Substitutions at a nanobody interface with a putative quinol monooxygenase

The surface covered by the nanobody, on a putative quinol monooxygenase from Microbacteriaceae, ran from a helical patch across a short hydrophobic loop to a polar strand. All structures and binding effects described here were computed rather than measured.

Target sequence: MTYLLINKLTTQPGKRDEVTQILLTSGAAFDDQEACLMSLVSHDTNEDDVVWVQDVWTDRAAHERAMADPRMQEYVRAAIPLLAGMPEQHEIVVAGGKIPFDLG

Starting nanobody sequence: EVQLVESGGGLVQTGGSLRLSCTASGSITNFFAMGWYRQVPGTQYELVAGIYFGYVDYYEDSVKGRFTISRDNAKNTLYLQMNSLKPEDTGMYYCAGRERNESDESWGQGTQVTVSS

This is the structural model for those sequences.
Amino acid sequence: MTYLLINKLTTQPGKRDEVTQILLTSGAAFDDQEACLMSLVSHDTNEDDVVWVQDVWTDRAAHERAMADPRMQEYVRAAIPLLAGMPEQHEIVVAGGKIPFDLG
Amino acid sequence: EVQLVESGGGLVQTGGSLRLSCTASGSITNFFAMGWYRQVPGTQYELVAGIYFGYVDYYEDSVKGRFTISRDNAKNTLYLQMNSLKPEDTGMYYCAGRERNESDESWGQGTQVTVSS
Repeated sequence: MTYLLINKLTTQPGKRDEVTQILLTSGAAFDDQEACLMSLVSHDTNEDDVVWVQDVWTDRAAHERAMADPRMQEYVRAAIPLLAGMPEQHEIVVAGGKIPFDLG
Repeated sequence: EVQLVESGGGLVQTGGSLRLSCTASGSITNFFAMGWYRQVPGTQYELVAGIYFGYVDYYEDSVKGRFTISRDNAKNTLYLQMNSLKPEDTGMYYCAGRERNESDESWGQGTQVTVSS
């Protein structure tokens, strides 16, 4: 099943750009990951310390393997002290839409 | 709703060790992020150690090398092994986590750790 992960990260004051850079760099390091169909890093329009990350994955196990990769773990570890709390993560199934990938 | 219950706090001398446990009423694997926070009254909560995505462990600089976070999925329990304790480690220790698809954090009621000189 194709699923979308919606992550909301609240950063320490003034740290949004630094967190954004870590997220974009880690995304680029895994650009050849076939199981990650889309990844977006976005800034909240109202809150200067909120970053949204939306990933589309072919399956949960592929995402879990990516997060277990030591290279990805170092990016995550670098971001954690820049956050103001635990991120939120919502997992939902893609039912369709105008999308740049085929549903399996 | 998942409840978190801490145990293992107490009074210990400088250089001593304690092991904190945090038992969840449901599956601990539902927590996308879990960790230990501490607070001295009148101060902000300080993240001591955490496990993110089930695999990434993080430690605050002042505890790195002395504390070890771990979990036992079969027992639905998060642990904090605290070695080489210092008076500065004194505080109320809280287990906290955020489940996938939940907007609210889950927090335990805390367990007191007191390190005497």

Residues were numbered sequentially along each chain, not by an antibody scheme. The binder's CDR2 initially lay over the target's helical residues Met67, Gln73, Val76, Arg77, Ile80 and Pro81. CDR1 and CDR3 met the target's loop at Met86 and Pro87 and its strand from Glu88 to Glu91. All substitutions were in the binder, and the starting design served as the first running best.

Variant 1 combined Ala33Arg and Ser103Asn. Ala33 had rested against target Met86, while Ser103 grazed target Glu88 and His90. The pair was expected to weaken the complex greatly and was dropped. No reliable binding arrangement emerged, possibly because a long, charged arginine could not fit where a methyl group had met the hydrophobic loop.

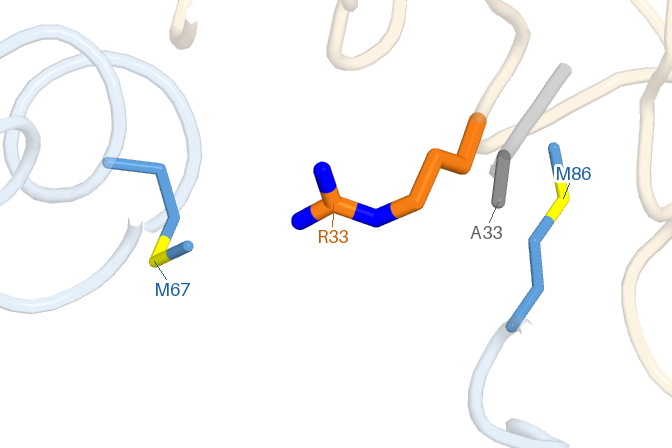
Ala33Arg is shown near target Met67 and Met86, with the old side chain gray, the new one orange and target residues blue. In every panel, a dashed line is a polar contact in that particular model; the description keeps to bonds found in a majority of the models.

Variant 2 carried Arg98Ser and Glu99Asp. Arg98 had hydrogen-bonded to the backbone of target Met86 and Pro87 and lain against Pro87 and Glu88; Glu99 had no stable contact. Checked in silico, this looked like a downgrade and was not kept. Ser98 retained only the Pro87 bond, and packing around Met86 shifted. Either the lost arginine contacts or an indirect effect of Asp99 on CDR3 could have been responsible.

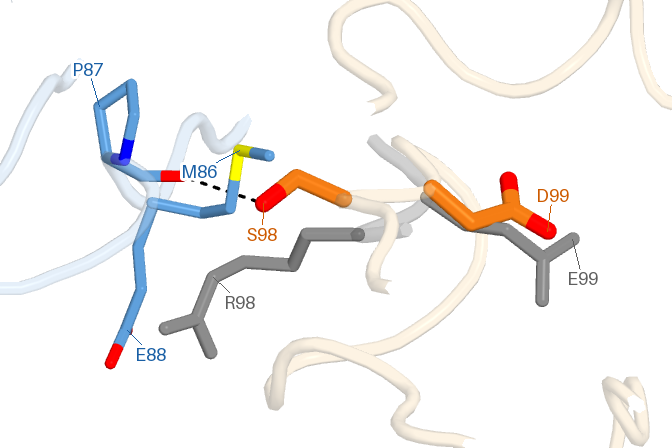
Arg98Ser and Glu99Asp are shown with target Met86, Pro87 and Glu88.

Variant 3 introduced Met34Ile, Val56Ile and Arg100Ile. On the target, Met34 had brushed Met86, Val56 had touched Gln73, Val76 and Arg77, and Arg100 had hydrogen-bonded to Gln89. Predicted association was favored over the running best, and all three were carried forward. Ile34 and Ile56 kept the same partners, Ile100 lay against target Glu91, and binder Tyr55 gained contact with target Met67 and a bond to the Glu64 backbone. The added packing may have helped, although no substitution could be credited alone.

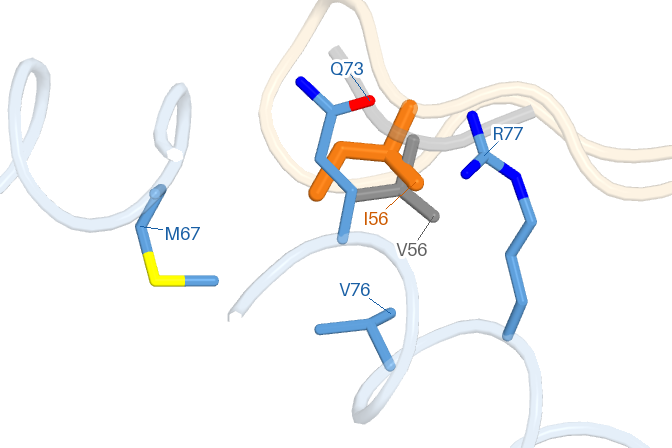
Val56Ile is shown with target Gln73, Val76 and Arg77.

Variant 4 paired Tyr52Asp with Tyr55Arg. Tyr52 had leaned on target Ile80, while Tyr55 covered target Met67 and Ala68 and bonded to the backbone of Glu64 and Ala68. A much weaker complex was expected, so the running best stood. Arg55 formed a salt bridge with Glu64 but left Met67 and Ala68, and Asp52 stayed against Ile80. The ion pair probably could not repay the cost of placing a carboxylate on a nonpolar surface.

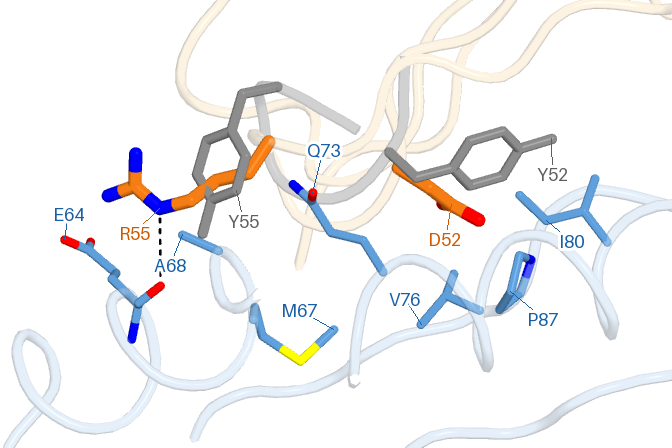
Tyr55Arg and Tyr52Asp are shown with target Glu64, Met67, Ala68 and Ile80.

Variant 5 comprised Phe32Asp, Gly97Asp and Glu102Asp. Phe32 had covered target Pro87, Glu88 and Gln89, whereas Gly97 only skimmed Met86, and Glu102 skimmed Glu88 and His90. In silico it looked like a severe downgrade and was discarded. The binder could not be placed with confidence. New negative charges beside the target's hydrophobic loop and acidic Glu88 were a plausible cause.

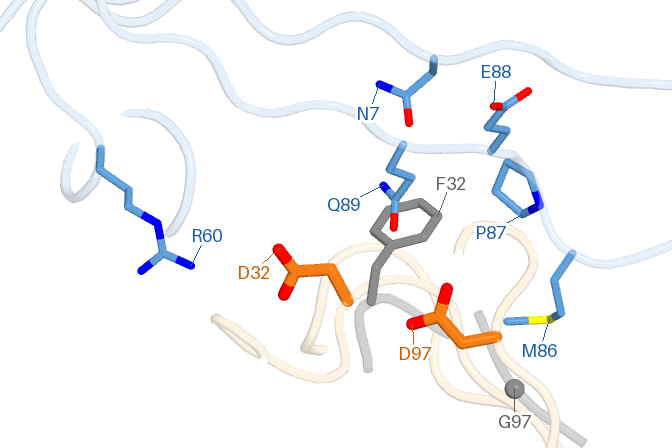
Phe32Asp and Gly97Asp are shown with target Met86, Pro87, Glu88 and Gln89.

Variant 6 combined Tyr55Val, Tyr58Gln and Glu105Trp. Tyr55 had engaged target Glu64, Met67 and Ala68, Tyr58 had covered Ile80 and Pro81, and Glu105 had bonded to the Met86 backbone. Modelled association was strongly disfavored relative to the running best, which was retained. Val55 scarcely reached the target, and Gln58 lost Pro81 while bonding to the Arg77 backbone. Trp105 settled on target Gly85 and Met86, apparently without offsetting the aromatic packing lost from the helical patch.

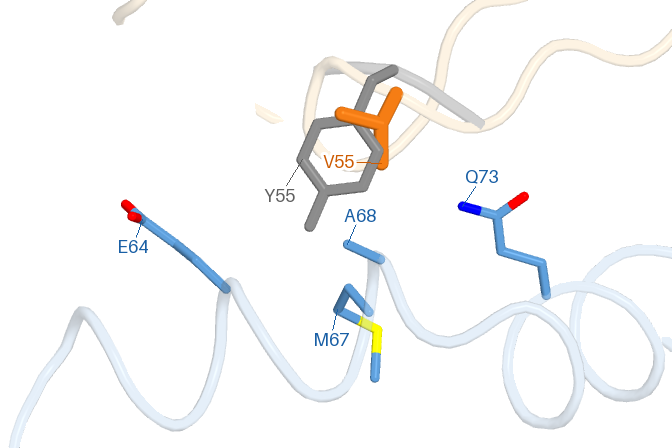
Tyr55Val is shown with target Glu64, Met67, Ala68 and Gln73.

Variant 7 carried Tyr52Trp, Phe53Leu and Asn101Leu. Tyr52 had touched target Ile80, Phe53 had spanned His63, Met67 and Val76, and Asn101 had bonded to the backbone of Gln89 and Glu91. The set was expected to weaken the complex sharply and was dropped. Trp52 added target Met86, but Leu53 reached only Met67. Leu101 kept the main-chain bond to Gln89 and exchanged the Glu91 bond for packing, suggesting that extra hydrophobic contact did not replace a well-fitted ring and a hydrogen bond.

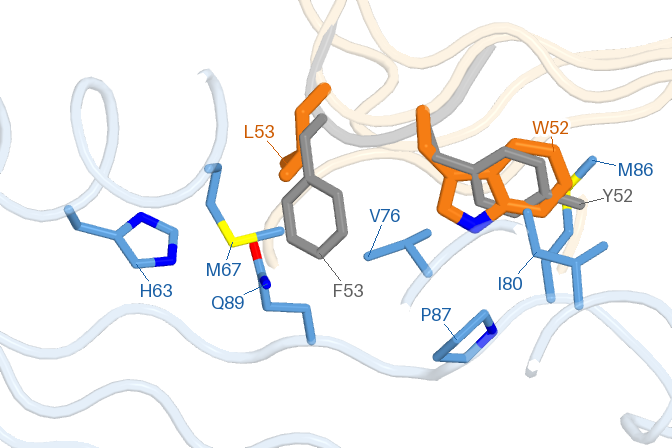
Tyr52Trp and Phe53Leu are shown with target His63, Met67, Val76, Ile80 and Met86.

Variant 8 introduced Ile34Leu, Gly35Ala and Asp57Ala. Ile34 and Gly35 had grazed target Met86, and the backbone of Asp57 had bonded to target Arg77. The computed result looked like a wash, and the running best stood. Leu34 lost its marginal contact and Ala35 kept its own. Ala57 preserved the Arg77 bond, presumably because a main-chain interaction did not require the acidic side chain.

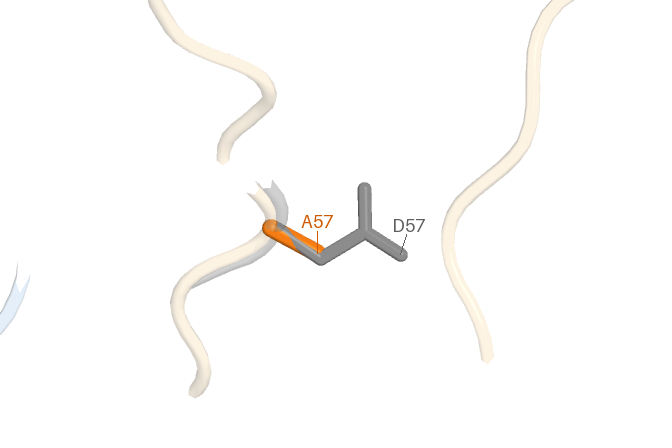
Asp57Ala is shown, with no target residue near enough to be drawn.

Variant 9 paired Tyr52Val with Ile100Asp, at positions that had rested on target Ile80 and Glu91, respectively. Predicted association was heavily disfavored relative to the running best, and neither was kept. Val52 still met Ile80, but Asp100 only brushed target Gln89, and binder Arg98 lost its packing against Met86. Valine probably covered less surface than the ring, and Glu91 may have repelled the aspartate.

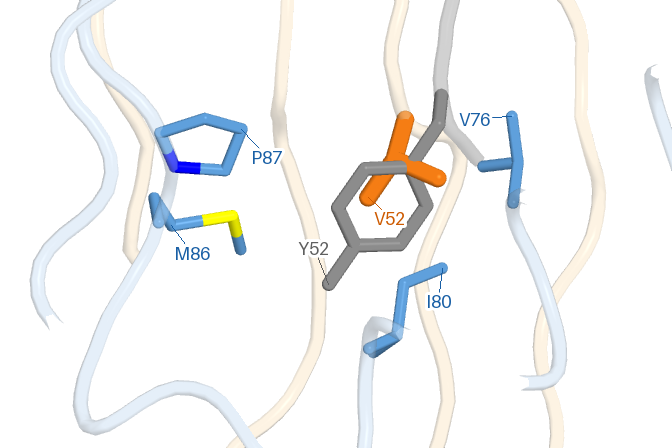
Tyr52Val is shown with target Val76, Ile80, Met86 and Pro87.

Variant 10 combined Ile34Leu and Ile100Gln. Ile34 had lightly touched target Met86, and Ile100 had lain against target Glu91. The pair was expected to leave the complex about as strong as before and was not adopted. Leu34 had no stable contact, while Gln100 hydrogen-bonded to target Gln89. Position 100 thus seemed to accept a neutral polar contact in place of packing.

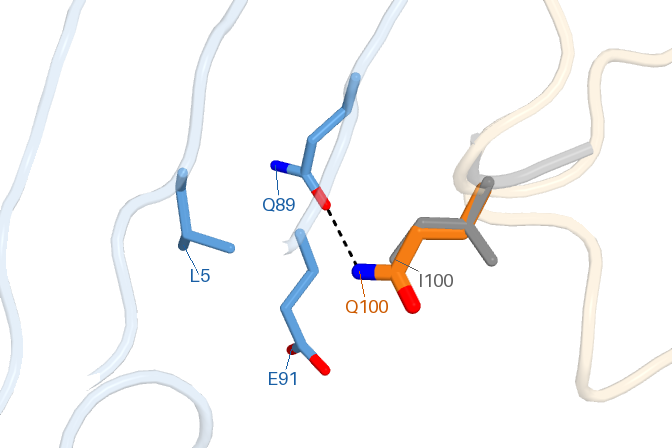
Ile100Gln is shown with target Leu5, Gln89 and Glu91.

Variant 11 comprised Phe32Ala, the reversion Ile56Val, and Ser103Pro. Phe32 had covered target Pro87 through Gln89, Ile56 had met Gln73, Val76 and Arg77, and Ser103 had skimmed Glu88 and His90. Checked in silico, it looked like an upgrade and became the running best. Ala32 and Pro103 made only glancing contact, and Val56 kept the same partners. Binder Ala33 and Phe53 gained target Pro87 and Tyr37 gained Met86, although contacts were lost elsewhere. Removing the ring may have let its neighbors settle closer, or proline may have stiffened CDR3.

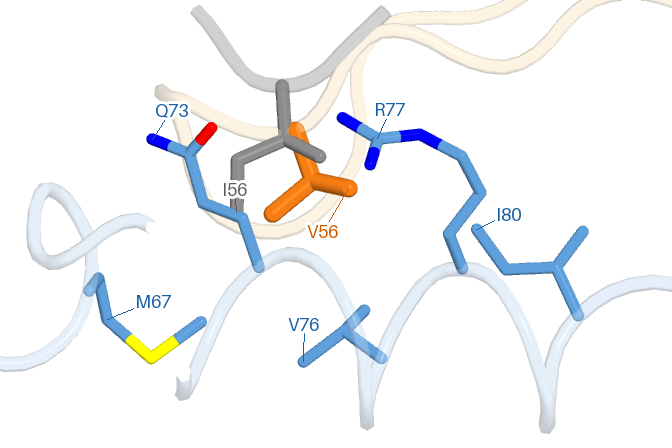
Ile56Val is shown with target Gln73, Val76, Arg77 and Ile80.

Variant 12 carried Tyr52Arg and Gly97Ala. Tyr52 had bridged target Ile80 and Pro87, and Gly97 had grazed Met86. Computed association was disfavored relative to the running best, which remained in place. Both new residues kept those partners, and binder Tyr55 lost target Ala68, so the contacts explained little. A charge between nonpolar residues, or crowding by the added methyl group, might have contributed.

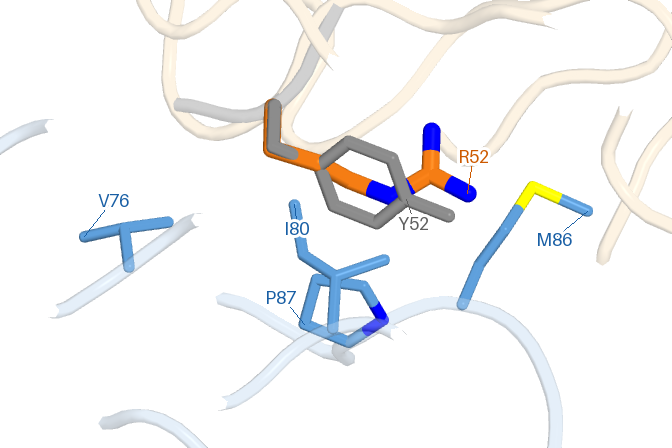
Tyr52Arg is shown with target Val76, Ile80, Met86 and Pro87.

Variant 13 paired Val56Glu with Arg98Trp. Val56 had sat against target Gln73, Val76 and Arg77, while Arg98 bonded to the backbone of Met86 and Pro87. A far weaker complex was expected, and the pair was dropped. Glu56 formed a salt bridge with Arg77 but left Gln73 and Val76, and binder Asp57 lost its Arg77 bond. Trp98 lay on the target loop without either hydrogen bond. The new interactions probably could not compensate for these losses.

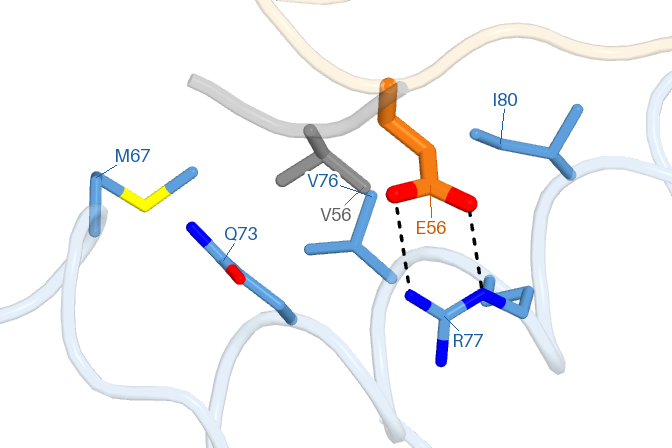
Val56Glu is shown with target Gln73, Val76, Arg77 and Ile80.

Variant 14 introduced Ala33Leu, Tyr52Trp and Glu105Asp. Ala33 had touched target Met86 and Pro87, Tyr52 had touched Ile80 and Pro87, and Glu105 had touched Met86. In silico this looked like a downgrade and was set aside. Those contacts persisted and Trp52 also reached target Leu83, while binder Arg98 traded its Pro87 bond for a salt bridge with Glu88. The contacts gave no clear explanation, though added bulk may have strained the fit.

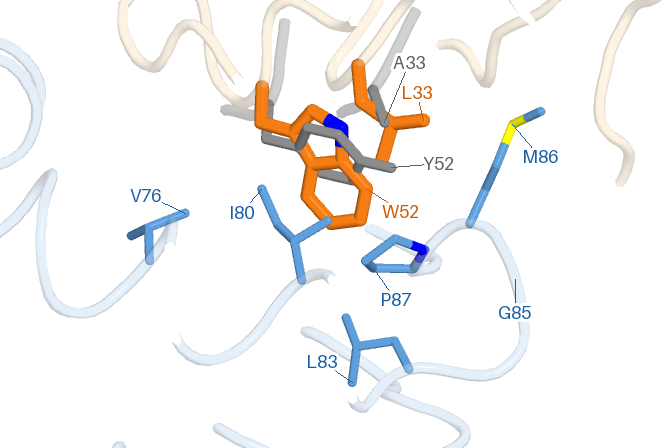
Tyr52Trp and Ala33Leu are shown with target Ile80, Leu83, Met86 and Pro87.

Variant 15 combined Tyr58Gly and Arg98Val. Tyr58 had covered target Arg77, Ile80 and Pro81, and Arg98 had bonded to the backbone of Met86 and Pro87. Predicted association was strongly disfavored relative to the running best, and neither was kept. Gly58 made no lasting contact, while Val98 touched target Met86 and Glu88 without hydrogen bonds. Both the missing ring and the unsatisfied loop backbone were likely costs.

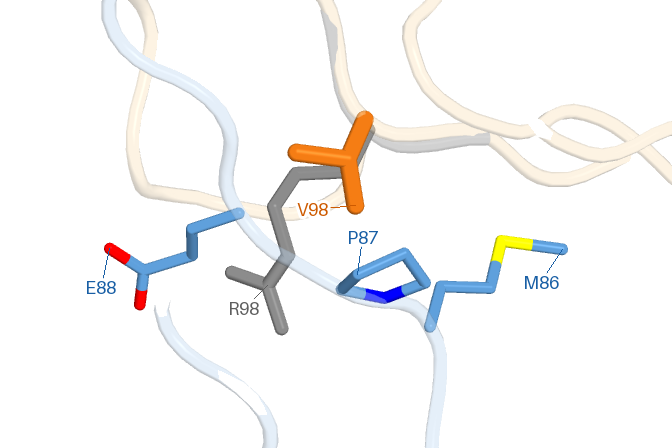
Arg98Val is shown with target Met86, Pro87 and Glu88.

Variant 16 carried Tyr55Ser and Arg98Ser. Tyr55 had rested on target Glu64, Met67 and Ala68, and Arg98 had bonded to the loop backbone and touched Met86 and Glu88. The pair was expected to strengthen the complex and was adopted. Ser55 hydrogen-bonded to the Met67 backbone and, through its own backbone, to target Gln73. Ser98 touched Met86 and kept the Pro87 bond, while binder Glu105 took over bonding to the Met86 backbone. Small hydroxyl side chains apparently suited these sites, so the loss in variant 2 may have reflected Glu99Asp or the different surrounding sequence.

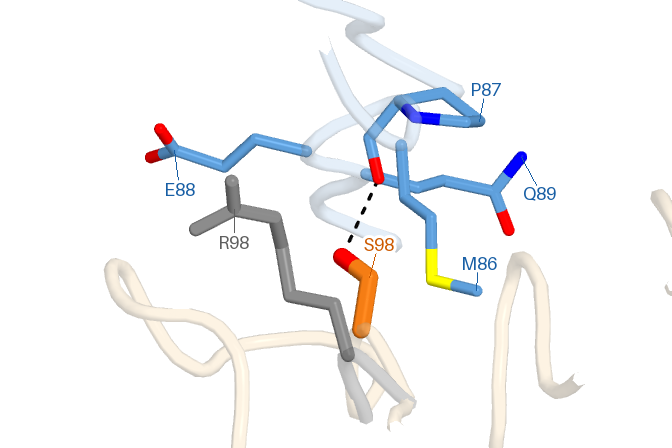
Arg98Ser is shown with target Met86, Pro87, Glu88 and Gln89.

Variant 16 was the overall best, with predicted binding far better than that of the starting design and a confidently modelled interface. It retained Phe32Ala, Met34Ile, Tyr55Ser, Arg98Ser, Arg100Ile and Ser103Pro.

Final nanobody sequence: EVQLVESGGGLVQTGGSLRLSCTASGSITNFAAIGWYRQVPGTQYELVAGIYFGSVDYYEDSVKGRFTISRDNAKNTLYLQMNSLKPEDTGMYYCAGSEINEPDESWGQGTQVTVSS

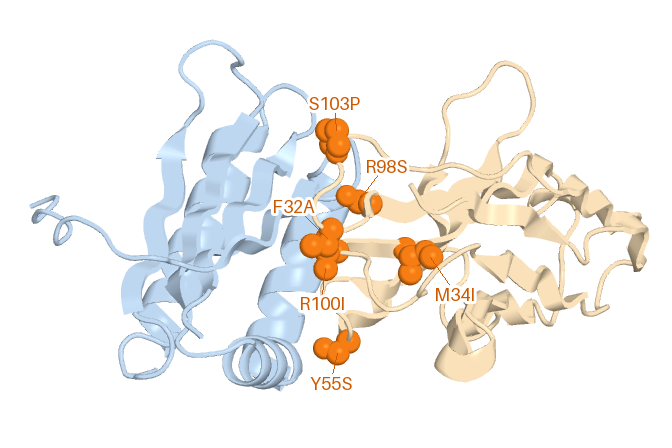
The final complex is shown with the target pale blue, the binder pale orange and side chains that differ from the start as orange spheres.

Because substitutions always came in groups, preferences at single positions remained inferences. Over the target's helical patch, the predictions favored aromatic binder residues Tyr52, Phe53 and Tyr58, with valine or isoleucine at 56. Every variant replacing Tyr52 or Tyr58 fared worse. Around target Met86 and Pro87, they favored small residues at binder positions 32, 33 and 97, packing from Tyr37, and a hydrogen-bond donor, serine or arginine, at 98. Binder Ser55 and Asn101 supplied further bonds to the target backbone, while position 100 accepted isoleucine or glutamine. The predictions argued against charge at 52 or 56, bulk at 33, and aspartate at 32, 97 or 100, and against gaining a salt bridge at the expense of hydrophobic packing.